# Substitutions in a minibinder against a Rhodospirillales HTH luxR-type domain-containing protein

The target was an HTH luxR-type domain-containing protein from Rhodospirillales.

Target sequence: MYEHLSQSIAREVLRLALQIAPTLGQASPGGQAISGDAEATARSKDTSLRFYRQRLLALDRGLTGREIDVCTRALAGMTAEGIALELEIKKSSVVTYRKRAYERLGISSQHELFRLLA

Starting binder sequence: SPIFQRQVEETIGALEVQYEFARTNPTFKHYAAPFKGFIRRLENAKSEDEKARILIELKPVLERFRADLKAAQ

In silico complex, binder last:
């Protein structure tokens, strides 16, 4: 009984926190921090990438490392061009990795990706 | 419980994302201290009962944050 109650609140709070994650991407689309900006923005992005990586891995759908690298950055609000530059790959490769990842996940859009992680 | 422990760890991860967002966004900066506080309390808690009480306190804060985020969009 008490173990059930503890698991119930933990599941409920986690679900709520995950529902908030997509909203953050929409509310702060460039991470325009005012003071100390570049370092603070980089830490915020890095924290987001680690969070999304953990969630994608937990789905256990056989995503490759590059597929995860691309999807996490897309979830963090990066464009395909930005992702390509950061990962030092072609933009066409970014598109291909996203398509493969979506196929493995059984989805067809980034909105579905956010919903799957919620 | 391993399931409970994993859920707490994932909640801490989500809070770190929310903390960094709040810290870098002036409109929501007043959420930074509460979120950092919850992270530290969850990390320092020694029993599942203590963690569960912290999560109960966290829930309404997350609900207010979600509502404020939606209102700002």

All structures and outcomes described here were predicted computationally, and none was tested by experiment.

## Binder helix 3 and the ends of helix 1

The L62I/E63N mutant was predicted to bind less tightly than its parent, the starting design. In binder helix 3, L62 had rested against target L16, A17 and I20, while E63 only grazed L16. The mutant could not be placed reliably on the target. A β-branched isoleucine may have fitted this hydrophobic patch poorly, but its effect could not be separated from that of the asparagine.

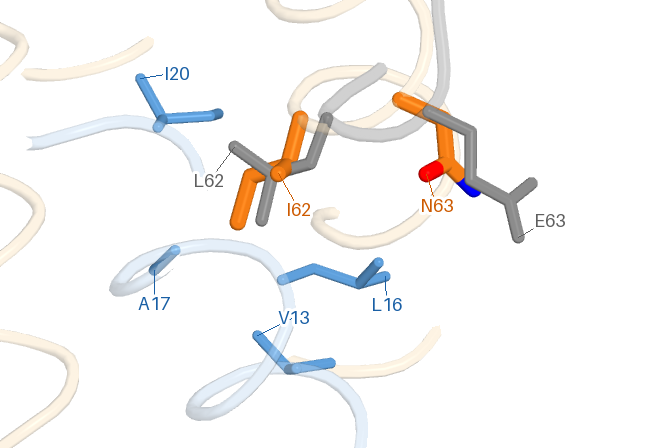
L62I/E63N near target V13, L16, A17 and I20, with old side chains in gray, new ones in orange and target residues in blue. These views use one predicted model apiece and draw its polar contacts as dashes; the description keeps to bonds found in a majority of the models.

Under F21Y, modelled binding was essentially unaffected. In binder helix 1, F21 had contacted target L24, A27 and S28, whereas tyrosine kept only L24. An aromatic ring against that leucine appeared sufficient, with no evident benefit from the hydroxyl, and the parent was retained.

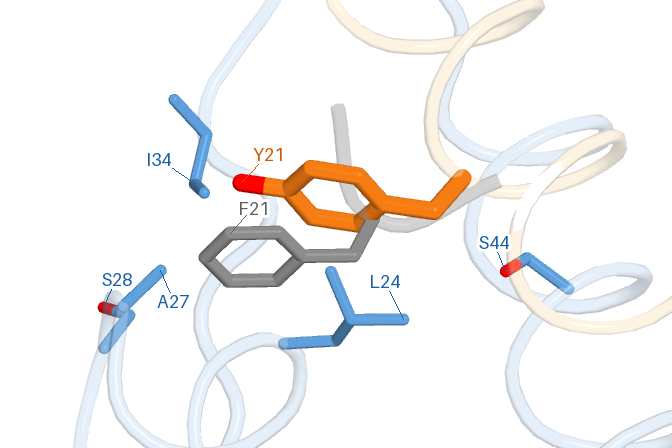
F21Y beside target L24, A27, S28, I34 and S44.

In the F4R/F21I mutant, the predicted association was weaker than in the parent. These phenylalanines lay toward opposite ends of binder helix 1, F4 against target S6, Q7 and A10, and F21 against target L24, A27 and S28. No dependable binding mode emerged for the mutant. The loss of either flat packing surface could have been responsible.

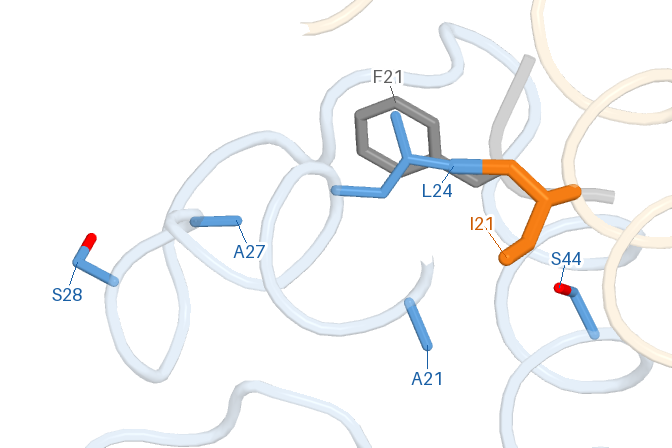
The F21I substitution among target A21, L24, A27, S28 and S44.

Once E48Y was made, the binder was expected to grip the target about as tightly as the parent did. E48, in binder helix 3, had only brushed target S6, and the tyrosine found no lasting partner, so its larger surface apparently went unused. Elsewhere, binder E20 lost contact with target T47. The substitution was not kept.

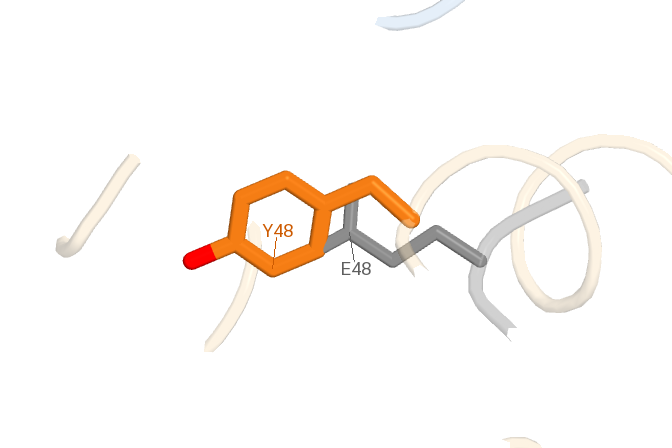
E48Y, with no target residue near enough to be drawn.

## Binder helix 1 and the N-terminus

With T11I/R23Q, the binder ranked above the parent in predicted binding. Both positions lay in helix 1. T11 had scarcely reached target A10, V13 and L14, whereas isoleucine packed against this nonpolar patch. R23 had placed a positive charge near target R43; neutral glutamine removed it, and binder E20 gained a salt bridge to R43.

Better packing and relief of repulsion were both plausible causes, but neither substitution was tested alone. Some contacts were lost, including the hydrogen bond from binder Q18 to the backbone of target A17. This mutant became the parent.

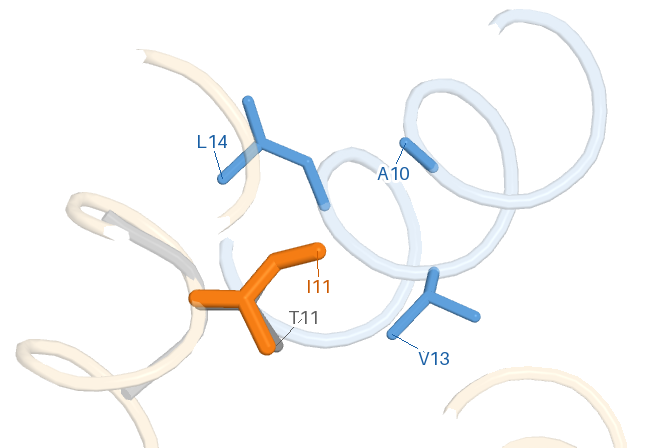
The T11I substitution beside target A10, V13 and L14.

The modelling suggested that S1H/F21L hindered recognition of the target. In the parent, the N-terminal S1 had formed a hydrogen bond to target Q7, and F21 had leaned on target L24. The mutant's position on the target was uncertain, leaving open whether the loss of the hydroxyl or of the ring mattered more.

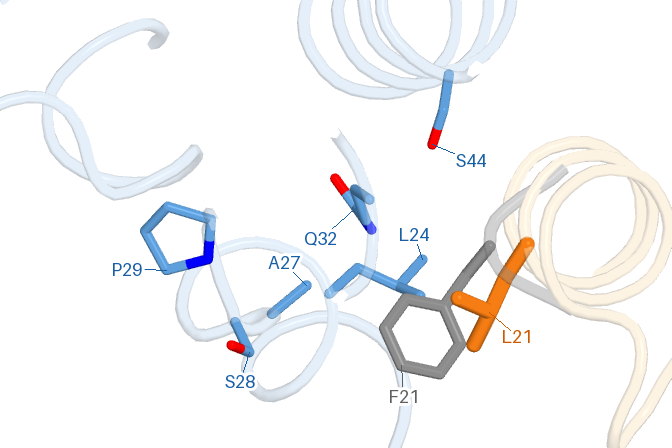
The F21L substitution with target L24, A27, S28, P29, Q32 and S44.

The Q18A mutant was predicted to bind far more tightly than the parent. Q18, in binder helix 1, had by now only glancing contact with target A17, I20 and L24, and alanine merely brushed I20. However, the binder shifted on the target. Binder I3 and F4 gained contacts with target E3 and Y2, respectively, and binder Q7 formed a hydrogen bond to target S6. Binder F4 and Q7 left target A10, and binder E10 left target L14.

Since alanine made so little contact itself, the likely benefit was removal of a long polar side chain facing a hydrophobic surface, which may have let the helices settle differently. Alanine's preference for helices could also have helped. Q18A was carried forward with T11I/R23Q as the new parent.

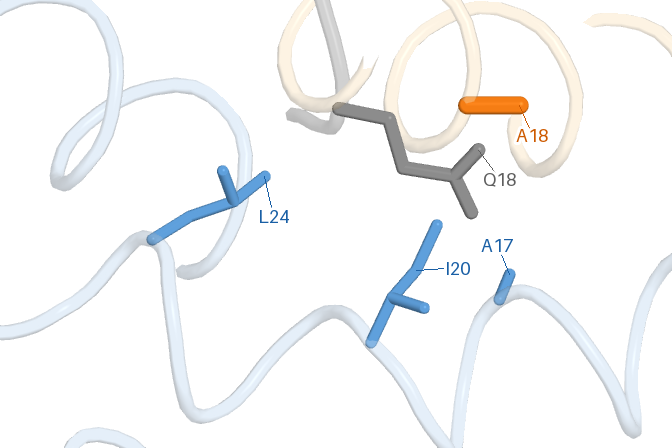
Q18A opposite target A17, I20 and L24.

## Polar and nonpolar sites along binder helix 1

Under E20D, predicted binding was worse. In the parent, E20 lay against target L24, R43, S44 and T47, with a salt bridge to R43 and a hydrogen bond to S44. Aspartate kept the charge and formed hydrogen bonds to both S44 and T47, but no longer reached R43. Being shorter by a methylene group apparently cost an ion pair for which the added hydrogen bond did not compensate.

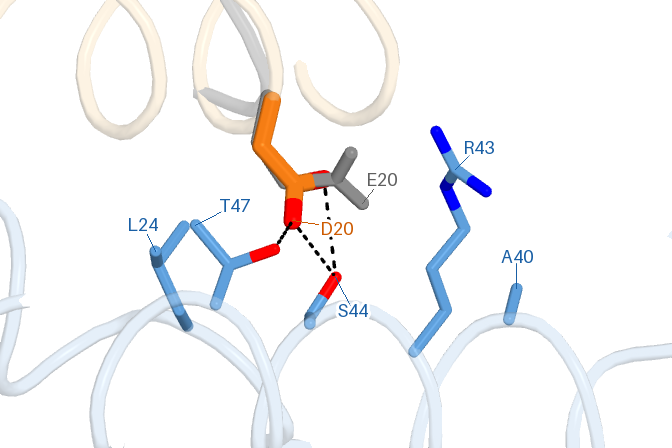
E20D among target L24, A40, R43, S44 and T47.

In the F4Y/A14L mutant, the computed association was far weaker than in the parent. Tyrosine kept the contacts of F4 with target Y2 and S6 and added E3. Leucine kept those of A14 with target V13 and L14 and added F51. Elsewhere, binder I11 exchanged target V13 for S6, and hydrogen bonds were lost between binder Q7 and the target Q7 backbone and between the binder E9 backbone and target Q54. Extra bulk at binder position 14 may have wedged the helices apart, although the tyrosine could also have contributed.

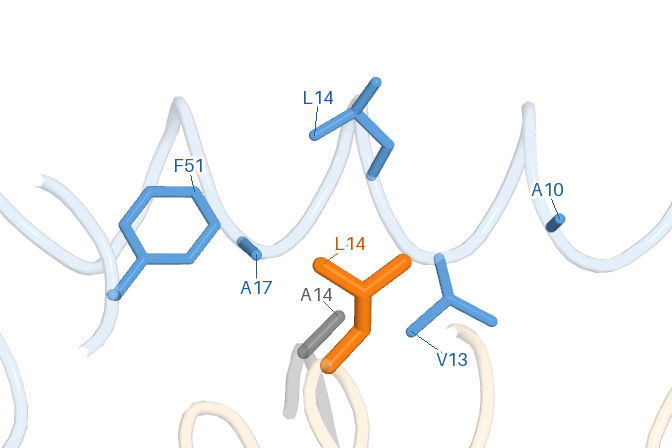
The A14L substitution facing target A10, V13, L14, A17 and F51.

Once E20K was made, the binder was expected to hold the target more loosely than the parent did. Lysine still lay along target L24, S44 and T47, but the hydrogen bond to S44 was gone and a like charge replaced the salt bridge beside R43. Together with E20D, this suggested that the position needed both a negative charge and the reach to pair it with the arginine.

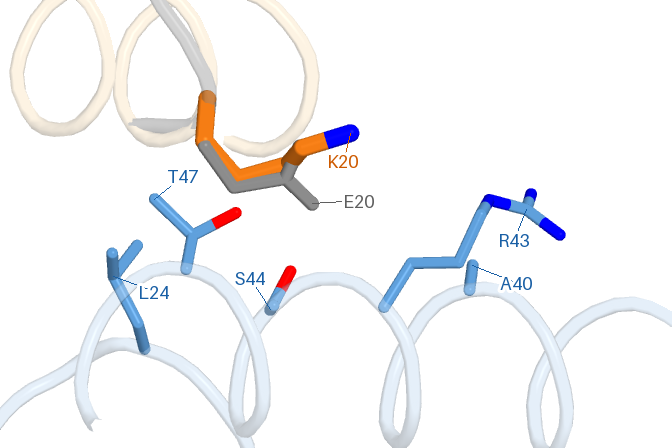
E20K with target L24, A40, R43, S44 and T47.

With E20H/F21H, the binder ranked far below the parent in predicted binding, and no reliable arrangement of the complex was found. Histidine could not supply the negative charge that E20 had offered target R43, and it was more polar than F21, which in this parent rested on target I20. Adjacent ionic and hydrophobic contacts may therefore have been weakened together.

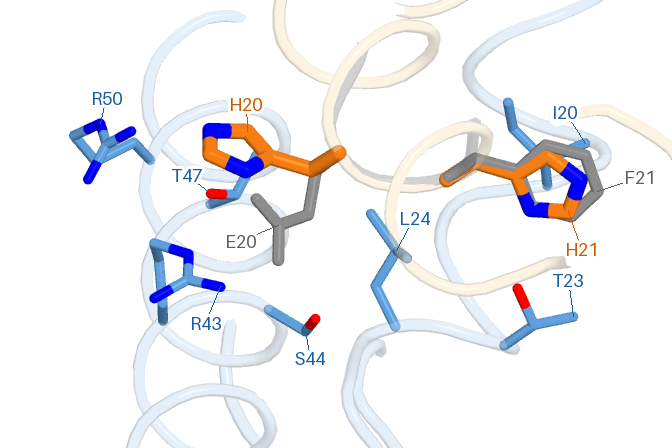
E20H/F21H laid onto the parent's pose, near target I20, L24, R43, S44 and T47.

The modelling suggested that Q7L/F21R greatly hindered recognition. Binder Q7 had formed hydrogen bonds to target S6 and the backbone of target Q7; leucine could form neither and instead lay against target Q7, A10 and R11. Arginine gave up the contact of F21 with target I20, reaching L24 and G25 and forming hydrogen bonds to the backbone of target A21 and A76.

The binder also moved, and its I3 and F4 lost the contacts with target E3 and Y2 that had appeared with Q18A. The new interactions seemed to belong to a less favorable arrangement, though neither substitution could be blamed alone.

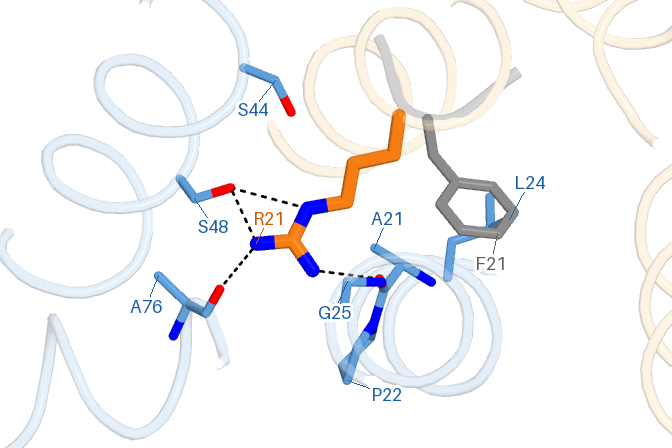
The F21R substitution, with the parent laid onto the mutant's pose, near target A21, L24, G25 and A76.

## Binder contacts along the target's N-terminal helix

The D49Y mutant was predicted to bind about as well as the parent. D49, in binder helix 3, had packed against target Y2 and formed a hydrogen bond to it, whereas tyrosine made only slight contact. This peripheral interaction thus appeared dispensable, and the parent was retained.

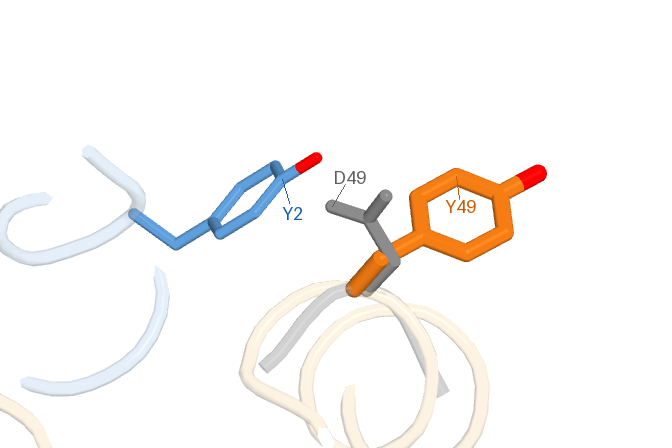
D49Y beside target Y2.

Under L15F/F65N, computed binding was far worse. L15 in binder helix 1 had contacted target V13, and F65 in helix 3 had contacted target I20. The mutant had no well-defined placement. A larger ring might have crowded V13, and a polar amide would be a poor partner for I20, but these possibilities were not separated.

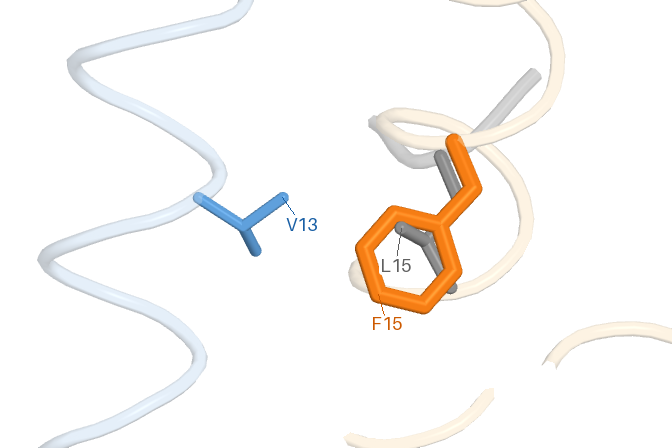
The L15F substitution laid onto the parent's pose, beside target V13.

In the R66E mutant, the predicted association was about as strong as in the parent. R66, in binder helix 3, had formed a salt bridge with target E12 while lying near the like charge of target R15. Glutamate reversed this, pairing with R15 and lying near E12. Both side chains touched target L16, and binder E10 regained contact with target L14. The electrostatic trade appeared even, and R66 was kept.

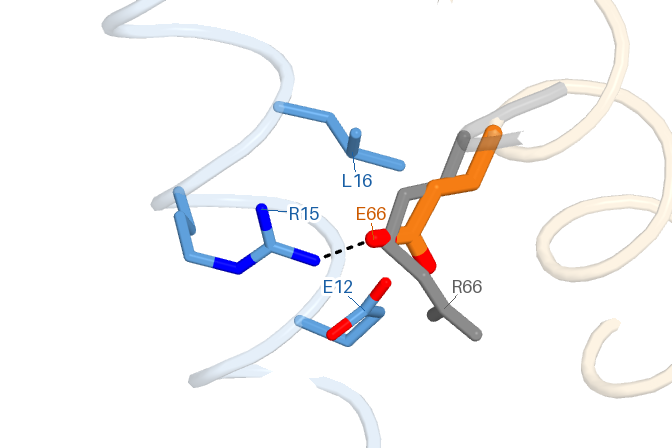
R66E next to target E12, R15 and L16.

Once I3F was made, the binder was expected to grip about as firmly as the parent did. Near the start of binder helix 1, I3 had rested against target E3, and phenylalanine extended this contact to target Q7. More hydrophobic surface against these polar residues apparently offered little, and the substitution was not adopted.

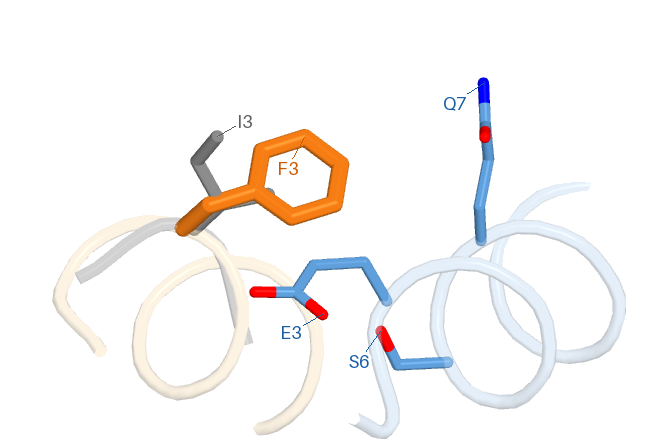
I3F near target E3, S6 and Q7.

With Q7K, the binder ranked alongside the parent in predicted binding. Lysine, in binder helix 1, lost the glutamine's hydrogen bonds to target S6 and the target Q7 backbone, but stayed against both residues and reached target A10. Those hydrogen bonds therefore seemed replaceable, and their loss alone was unlikely to explain the large declines with Q7L/F21R or F4Y/A14L. The parent was unchanged.

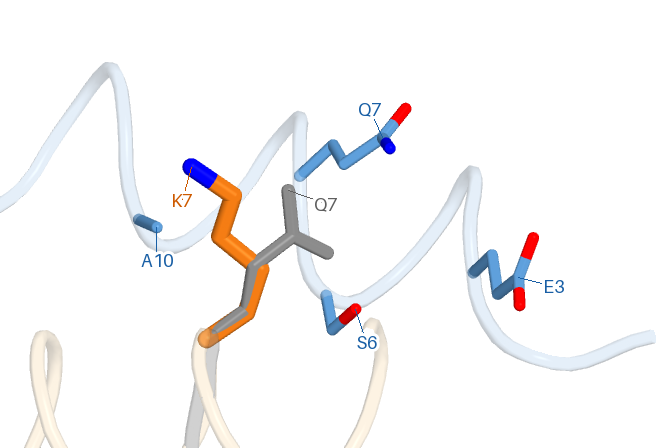
Q7K with target E3, S6, Q7 and A10.

The modelling suggested that F65P severely hindered recognition, and it yielded no trustworthy bound structure. The substitution removed the ring that had covered target I20 and placed proline, which lacks a backbone amide hydrogen, within binder helix 3. Lost hydrophobic packing would also fit the result for L15F/F65N, while distortion of the helix may have added to the cost here.

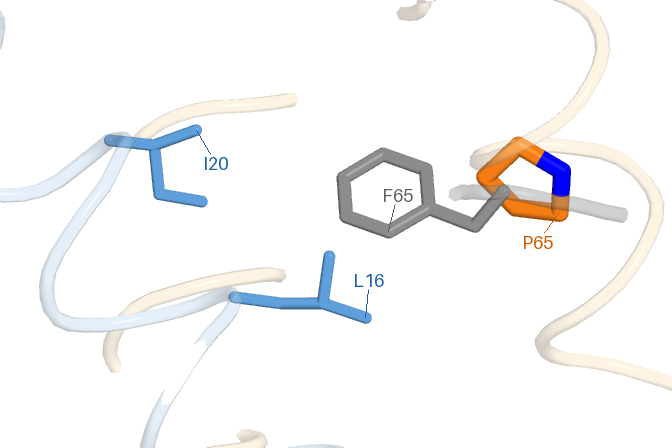
F65P laid onto the parent's pose, near target L16 and I20.

## The interface as a whole

The best design carried T11I/Q18A/R23Q. It was predicted to bind far better than the starting design, and its interface was modelled with confidence.

Final binder sequence: SPIFQRQVEEIIGALEVAYEFAQTNPTFKHYAAPFKGFIRRLENAKSEDEKARILIELKPVLERFRADLKAAQ

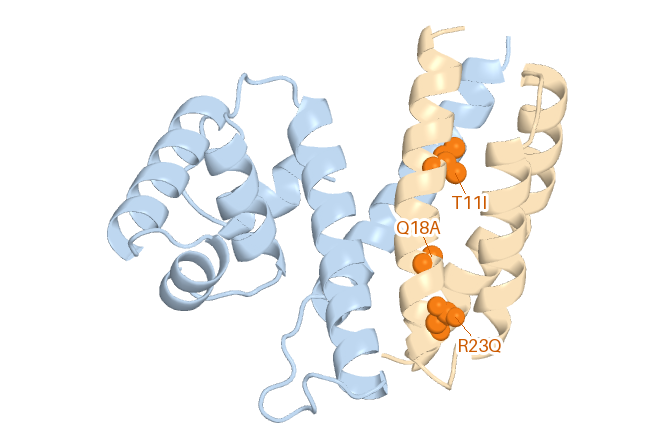
The final complex, with the target in pale blue, the binder in pale orange and the side chains changed from the start as orange spheres.

The predictions favored a binder that covered the target's hydrophobic stripe of I9, A10, V13, L14, A17 and I20 with nonpolar side chains. These came from I11, A14, L15, V17 and F21 in binder helix 1 and from L55, L62, F65 and L69 in helix 3. The clearest single gain came from a small residue, alanine, at binder position 18. Aromatic rings at 21 and 65 and a small residue at 14 also appeared preferable, although much of that evidence came from double mutants.

Near target R43, the predictions favored glutamate at binder position 20, for both its charge and its length, and possibly a neutral residue at 23. Binder positions 3, 48, 49 and 66 tolerated the substitutions tried, and position 7 accepted lysine. The changes they argued against were shortening E20 or reversing its charge, putting proline at 65 and, less certainly, adding bulk at 14 or 15 or replacing the rings beside target I20 with strongly polar side chains.